Let me begin with an aspartate. It sat on a helix of our target, the molybdenum delivery protein NifQ, with a valine and other acidic residues nearby. Facing it was our binder, a nanobody of 118 residues. Every structure and binding effect I describe was predicted by computation, and none was measured.

The target: MRATGGEAGRETRRPGPTRESRYAYWMSHASGQANDALLAKILSSRESGGSALPPNLGLEPSEWQAMLSTHFPSAVPLTTPVPLGADELADEARVVERDDLVALLLAGRAGRCASEGWLAIIVAAACMGGDHLWQDLGLWSREDLSRLMNGNFPALAQRNDRDMKWKRFLYRQLCQAEGVYVCRSPSCEVCVDYARCFGAED

The starting nanobody: EVQLVESGGGLVQPGGSLTLSCAASGFTVMGYTMAWYRQAPGKKRELVAAISINGRTMYMDSVKGRFTISRDNAKNSVYLQMNSLRAEDTAVYYCARLEQVQTGWWSWGQGTLVTVSS

Computed backbone of the complex, before any changes:
């Protein structure tokens, strides 16, 4: 007796896994490193379609493998990321601005672990999205983002003492580091995309 | 009002050099990601070089080692030094300012023509 019917022939047989079930999977393989839980949240949300991050989280293949080996040895991603950064995103000069964000984050890193480097790339990639930074990262709360920033980039995070939204804060820091007093953020009232640049101000 | 004015284009022989200039007004170039794009007849506009807010540079593969993007804060200008020019470098070159990271929206200058032929 064999199972027959729609299970074999359909492209969408069932809903994808929940982020909670994928989080539990990732954490069952966690090595006990700092940032395991934050990375598991990011990975689980990406796998369930709940983030703006690319499948590789913005990491090069060697960085992706190093991150998995360090935090989740023996874990198998739901799908293997193809190297999409080589072809599909290469034409946008905004990539150099992402690299500026990486450098800004690294300059403020705690210096405690290697995942600070990977998280800088992941956070910078999420800054290219259109929503709040914690949502584009696929974190589960604003508190998760505060924990990520204060734990990994404390020197930078301490400067956000006015509770400014994180994307706006990061872009302001880039401009101030170069001695620029006019930044695109203050001019957004003439830009129809103001809400998209900084999300809802609530 | 934001303006980008390109200059320095012209006719040059293969192997020659040109310097393109982009004079900016209405904003400070150091506060924005700036780029040079080019468009050859019948082709899509393509990125040539970019310089970030922090001064990080990026080049298309075919111009690496031959072209250099730079900026001068005192003159509020962006430059493209083009060396070892080839016939395939013939295009209208545009200075551009990144307006919105999320949408990839750019402001453009009028362009300056570079023709490389013997």
């Amino acid at each position: 007796m064999r199972a027959t019917g729609g299970e074999a022939g359909r492209e969408t047989r069932r809903p994808g896994p929940t982020r909670e079930s994928r989080y539990a999977y990732w954490m069952s393989h966690a090595s006990g490193q700092a940032n395991d839980a934050l990375l598991a949240k990011i990975l689980s949300s990406r796998e369930s379609g709940g983030s703006a991050l690319p499948p590789n989280l913005g990491l090069e293949p060697s960085e992706w493998q190093a991150m998995l080996s360090t935090h989740f040895p023996s874990a198998v991603p739901l799908t293997t990321p193809v190297p999409l950064g080589a072809d599909e995103l290469a034409d946008e000069a905004r990539v150099v601005e992402r690299d500026d964000l990486v450098a800004l984050l690294l300059a403020g890193r705690a210096g405690r672990c290697a995942s600070e480097g990977w998280l800088a790339i992941i956070v910078a990639a999420a800054c290219m999205g259109g929503d709040h930074l914690w949502q584009d990262l696929g974190l589960w709360s604003r508190e998760d983002l505060s924990r990520l920033m204060n734990g990994n980039f404390p020197a930078l995070a301490q400067r956000n003492d006015r509770d400014m939204k994180w994307k706006r804060f990061l872009y302001r820091q880039l401009c101030q580091a170069e001695g620029v007093y006019v930044c695109r953020s203050p001019s957004c009232e003439v830009c129809v995309d103001y809400a998209r640049c900084f999300g809802a101000e609530d | 009002e934001v303006q980008l004015v390109e200059s320095g284009g012209g006719l040059v022989q293969p192997g020659g050099s040109l310097t393109l200039s982009c004079a900016a007004s209405g904003f400070t170039v150091m506060g924005y990601t700036m780029a040079w794009y080019r468009q050859a007849p019948g082709k899509k506009r393509e990125l040539v070089a970019a310089i970030s807010i922090n001064g990080r540079t990026m080049y298309m593969d075919s111009v690496k080692g031959r072209f250099t993007i730079s900026r001068d804060n005192a003159k509020n200008s962006v430059y493209l030094q083009m060396n070892s020019l080839r016939a395939e470098d013939t295009a209208v070159y545009y200075c551009a300012r990144l307006e919105q990271v999320q949408t990839g929206w750019w402001s453009w200058g009028q362009g300056t023509l570079v023709t490389v032929s013997s």

Residues are numbered sequentially along each chain, without an antibody scheme. Each mutant was built on, and compared with, the best design up to that point, which I call the reference. Our aspartate was the target's D100.

## Mutant 1: G31M

We start in the binder's CDR1, where G31 only grazed the target's C175 and V180. Adding G31M was predicted to make binding weaker, so it was dropped. The mutant could not be placed reliably on NifQ, leaving no contacts to explain the loss.

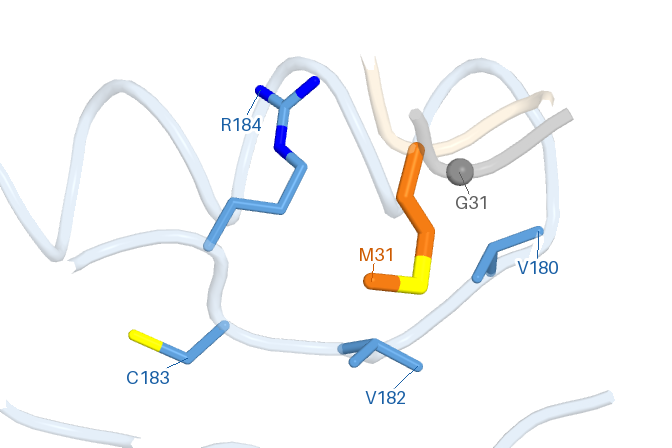
G31M near V180, C183 and R184, with the old side chain gray, the new one orange and target residues blue. These views use one predicted model apiece and draw its polar contacts as dashes; a bond that most other predictions lack is treated as absent in the text.

## Mutant 2: T33N+S52K+R56Y

The binder's T33 hydrogen-bonded to the target's E97. In CDR2, S52 lay against target V96 and hydrogen-bonded to D100, while R56 touched D99 and formed a salt bridge with D100.

T33N+S52K+R56Y made the modelled binder inferior to the reference, which stayed. No trustworthy pose emerged. Disturbing the polar partners of an acidic helix was a plausible cause, though no single swap could be blamed.

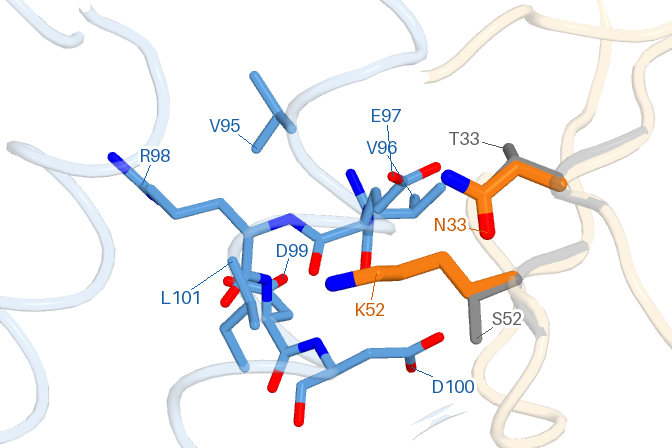
T33N and S52K laid onto the earlier pose, beside target V96, E97 and D100.

## Mutant 3: N54L

N54, in CDR2, rested on the target's D100 and hydrogen-bonded to it through the backbone. With N54L in place, predicted binding rose sharply, and this mutant became the reference.

Leucine kept those contacts and also reached the target's L174 and E178. It probably helped by burying nonpolar surface against that leucine and the glutamate's carbon chain.

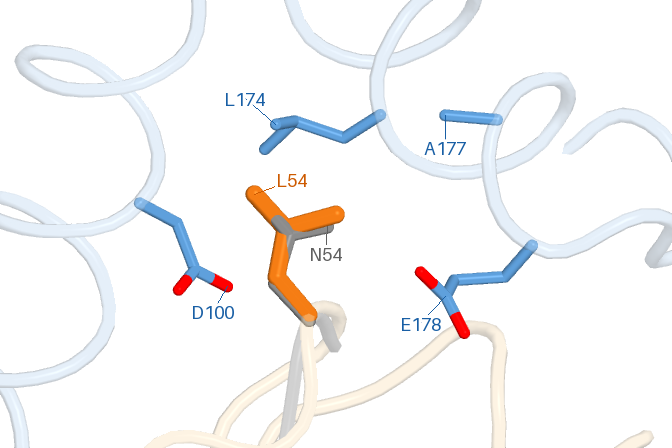
N54L with target D100, L174, A177 and E178.

## Mutant 4: V101F

Over in CDR3, V101 touched the target's R94 and M128 and made a backbone hydrogen bond to R94. Under V101F, the computed interface became far stronger, and the swap was carried forward.

The pose shifted, and phenylalanine settled against target K167, R168 and Y171. Binder L47 picked up target E92, and binder Q100 picked up Y171, while positions 101 and 102 lost their backbone bonds to R94. An aromatic ring suits a tyrosine and the long stems of basic side chains, and that packing probably outweighed the lost bonds.

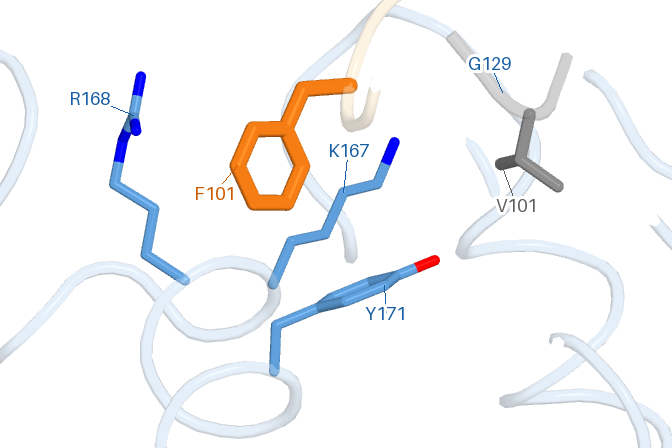
V101F with target K167, R168 and Y171, the old binder laid onto the new pose.

## Mutant 5: L54R+T103P+W105K

Binder L54 lay against target D100, L174 and E178, while in CDR3, T103 just brushed target G130, and W105 brushed R94. Once L54R+T103P+W105K was in the sequence, predicted affinity was higher, and all three swaps entered the reference.

R54 kept its hold on D100 and L174, reached A177 and formed a salt bridge with E178. P103 nestled against the target's loop at G129 and G130, and K105 found no lasting partner. Charge pairing and loop packing may both have helped, but this mutant could not separate them.

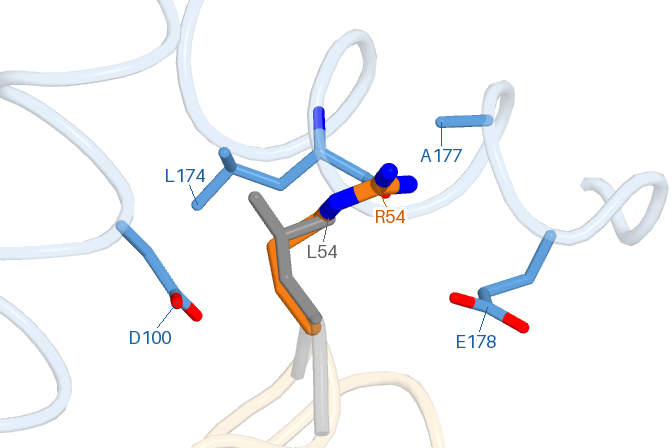
L54R with target D100, L174, A177 and E178.

## Mutant 6: M58A

M58, in CDR2, stretched across the target's E92, A93 and V96. Set against the reference, M58A was predicted to be roughly equivalent, and it was not kept. Alanine retained only a faint touch on V96, so the methionine's packing apparently added little.

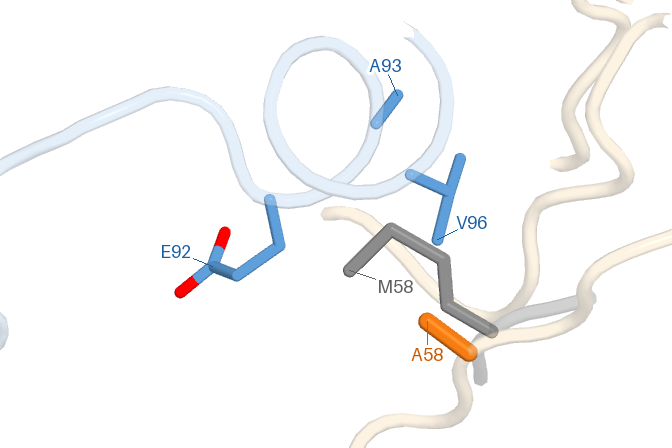
M58A facing target E92, A93 and V96.

## Mutant 7: L98N

L98, in CDR3, scarcely reached the target's E97. Adding L98N was expected to make little difference to binding, and the reference stood.

Asparagine leaned on target R94, and binder Q100 gained a backbone hydrogen bond to that arginine, while binder M58 lost touch with E92. These changes may have been minor, or may have cancelled.

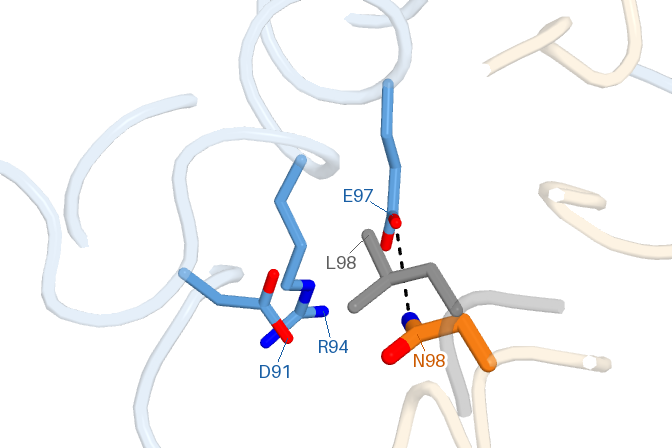
L98N near target D91, R94 and E97.

## Mutant 8: S52L

Back in CDR2, S52 still sat on target V96 and hydrogen-bonded to D100. For predicted binding, S52L made the nanobody far inferior to the reference, and it was discarded.

There was no dependable pose to inspect. My inference is that leucine, which has no hydroxyl, gave up the bond to D100 and crowded the helix.

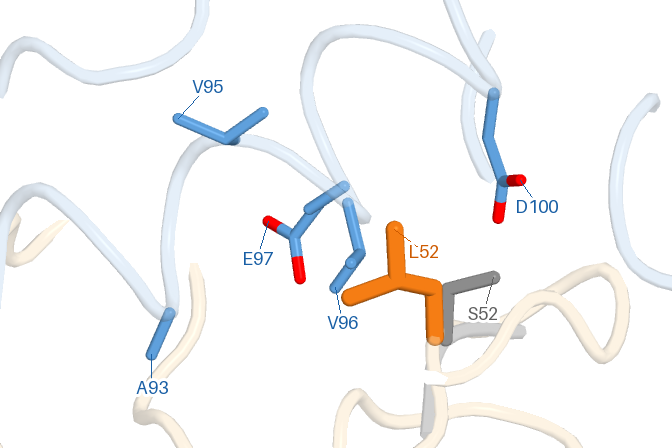
S52L laid onto the earlier pose, beside target V96, E97 and D100.

## Mutant 9: G31L

The binder's G31 now only skimmed the target's C175. With G31L in place, computed binding fell, so glycine stayed.

Leucine made contact with target C175, V180 and C197, and binder R54 added packing against E178. Those gains did not explain the decline, a reminder that a larger interface need not be a better one.

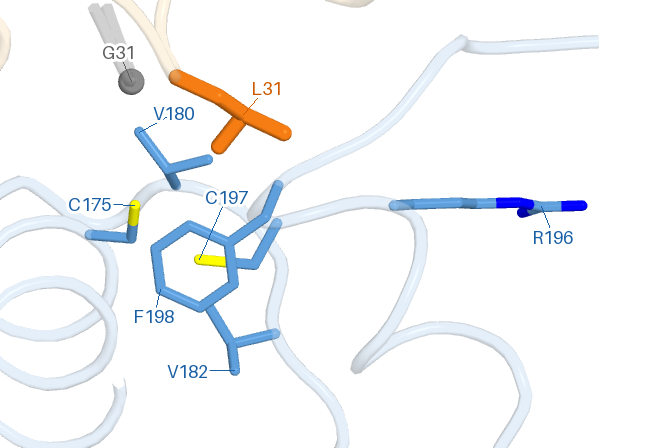
G31L among target C175, V180 and C197.

## Mutant 10: M30W+T33H+M58Y

Binder M30 rested on target C175 and E178, T33 hydrogen-bonded to E97, and M58 covered E92, A93 and V96. Under M30W+T33H+M58Y, the modelled interface became far weaker, and the set was rejected.

W30 held no stable contact, H33 touched E97 and D100 without the hydrogen bond, and Y58 merely grazed E92 and V96. Binder I53 also lost target Y171. The larger rings probably fitted poorly, although their separate costs remained unknown.

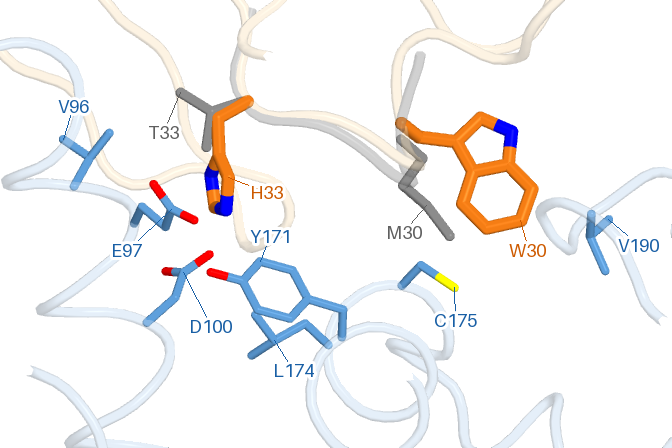
T33H and M30W with target E97, D100, Y171 and C175.

## Mutant 11: S52I

Here the binder's S52, partner to target V96 and D100, became isoleucine. Once S52I was in the sequence, expected affinity was much lower, and serine was retained.

No convincing placement was found. Isoleucine, like leucine, is bulkier than serine and its side chain cannot hydrogen-bond, which suggested a need for small size, a hydroxyl, or both.

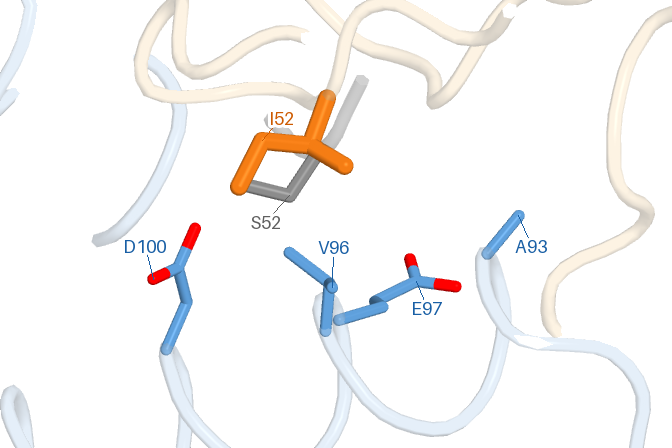
S52I laid onto the earlier pose, beside target A93, V96, E97 and D100.

## Mutant 12: Y32W

Y32, in CDR1, had no consistent contact with NifQ in the reference. Y32W came out about equivalent in predicted binding and was left behind. Tryptophan found no steady partner either, which probably explained the indifference.

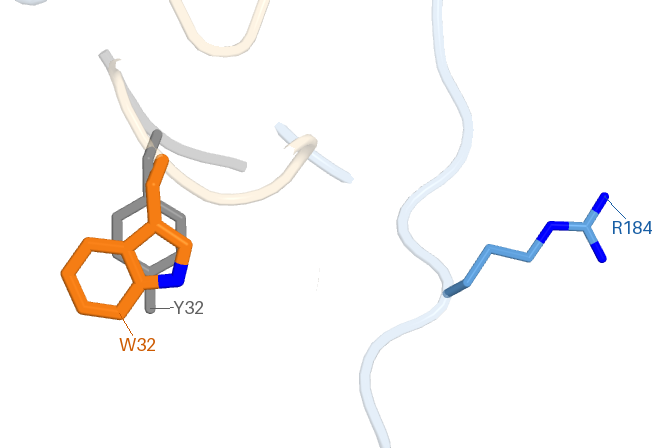
Y32W with target R184.

## Mutant 13: R54V

Recall that binder R54 touched target D100, L174 and A177 and paired its charge with E178. Adding R54V was predicted to loosen binding, so arginine remained.

Valine preserved the backbone bond to D100 and lay against D100, L174 and E178, but the salt bridge and the A177 contact were gone. This single swap suggested that arginine's charge and reach mattered.

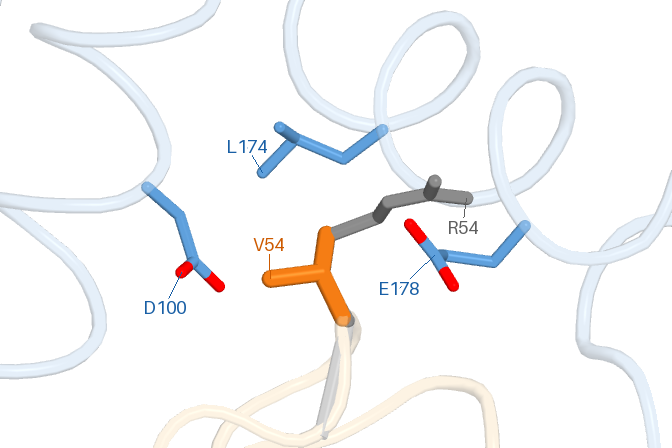
R54V with target D100, L174 and E178, the old binder laid onto the new pose.

## Mutant 14: G31E+Y32F+L98I

Binder G31 and L98 lightly touched target C175 and E97, respectively, and Y32 had no regular partner. G31E+Y32F+L98I left modelled binding on par with the reference, which was kept.

E31 met target C175, C183 and R184 and hydrogen-bonded to the backbone of R184 and S185. F32 stayed unengaged, and I98 met target A93 and R94. Binder Q100 gained a backbone bond to R94, while binder W106 lost A93. The contacts did not make clear why these additions brought no benefit.

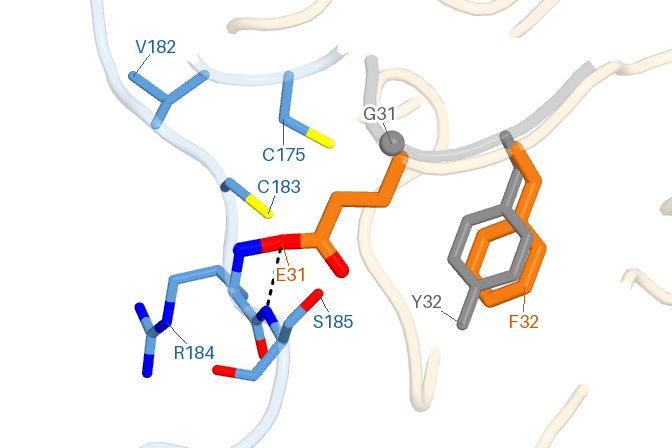
G31E and Y32F near target C175, C183, R184 and S185.

## Mutant 15: G26Y

G26, early in CDR1, made no sustained contact with the target. With G26Y in place, predicted binding stayed about level, and the swap was not adopted. Tyrosine did not engage NifQ either, so this position probably lay outside the working interface.

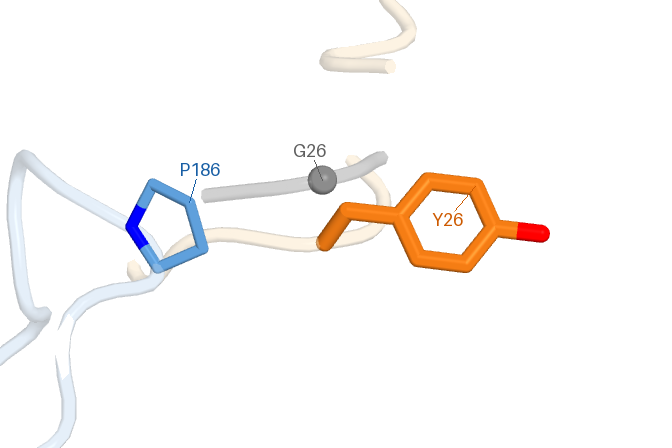
G26Y with target P186.

## Mutant 16: I53F+R54L+Q100P

Binder I53 lay against target Y171, L174 and C175, R54 paired with E178, and both bonded to D100 through the backbone. Binder Q100 rested on Y171. Under I53F+R54L+Q100P, the computed interface became much weaker, and the reference held.

The backbone bonds survived, and F53 added a contact with target E97. However, L54 could not form the salt bridge, and P100 touched target P186 instead of Y171. Lost charge pairing, crowding at 53 or a stiffened CDR3 could each have contributed.

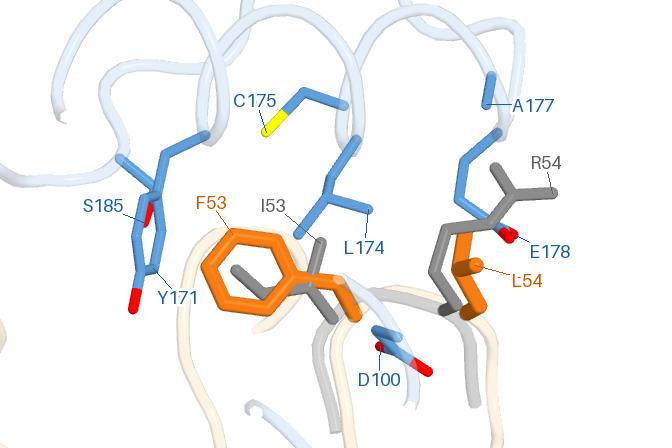
I53F and R54L with target D100, Y171, L174, C175 and E178.

## What NifQ asked of a binder

The best design overall was mutant 5, carrying N54R+V101F+T103P+W105K relative to the start, and it was predicted to bind far better than that starting nanobody.

Its sequence: EVQLVESGGGLVQPGGSLTLSCAASGFTVMGYTMAWYRQAPGKKRELVAAISIRGRTMYMDSVKGRFTISRDNAKNSVYLQMNSLRAEDTAVYYCARLEQFQPGKWSWGQGTLVTVSS

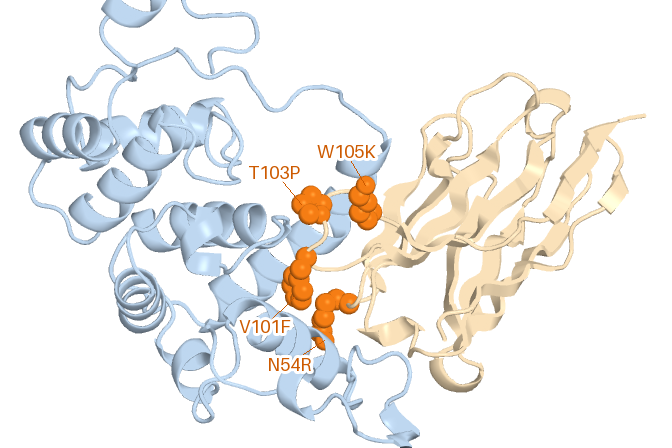
The whole final complex, with the target pale blue, the binder pale orange and side chains that differ from the start as orange spheres.

So we return to our aspartate. The predictions favored a CDR2 gathered around target D100, with a small, hydrogen-bonding serine at 52, backbone bonds from 53 and 54, and a salt bridge from R56. Binder I53 supplied nonpolar packing and T33 bonded to target E97, although neither they nor R56 were tested alone.

At binder position 54, the predictions favored reaching target L174, with arginine also pairing with E178. At 101 they favored an aromatic ring against target K167, R168 and Y171. Proline at 103 fitted the target's glycine loop, but its own contribution was never isolated.

The swaps tried at binder positions 26, 32 and 98, and alanine at 58, hardly moved predicted binding. The changes to avoid were bulky nonpolar side chains at 31 and especially at 52, and combinations that gave up the polar bonds to the target's E97, D100 or E178.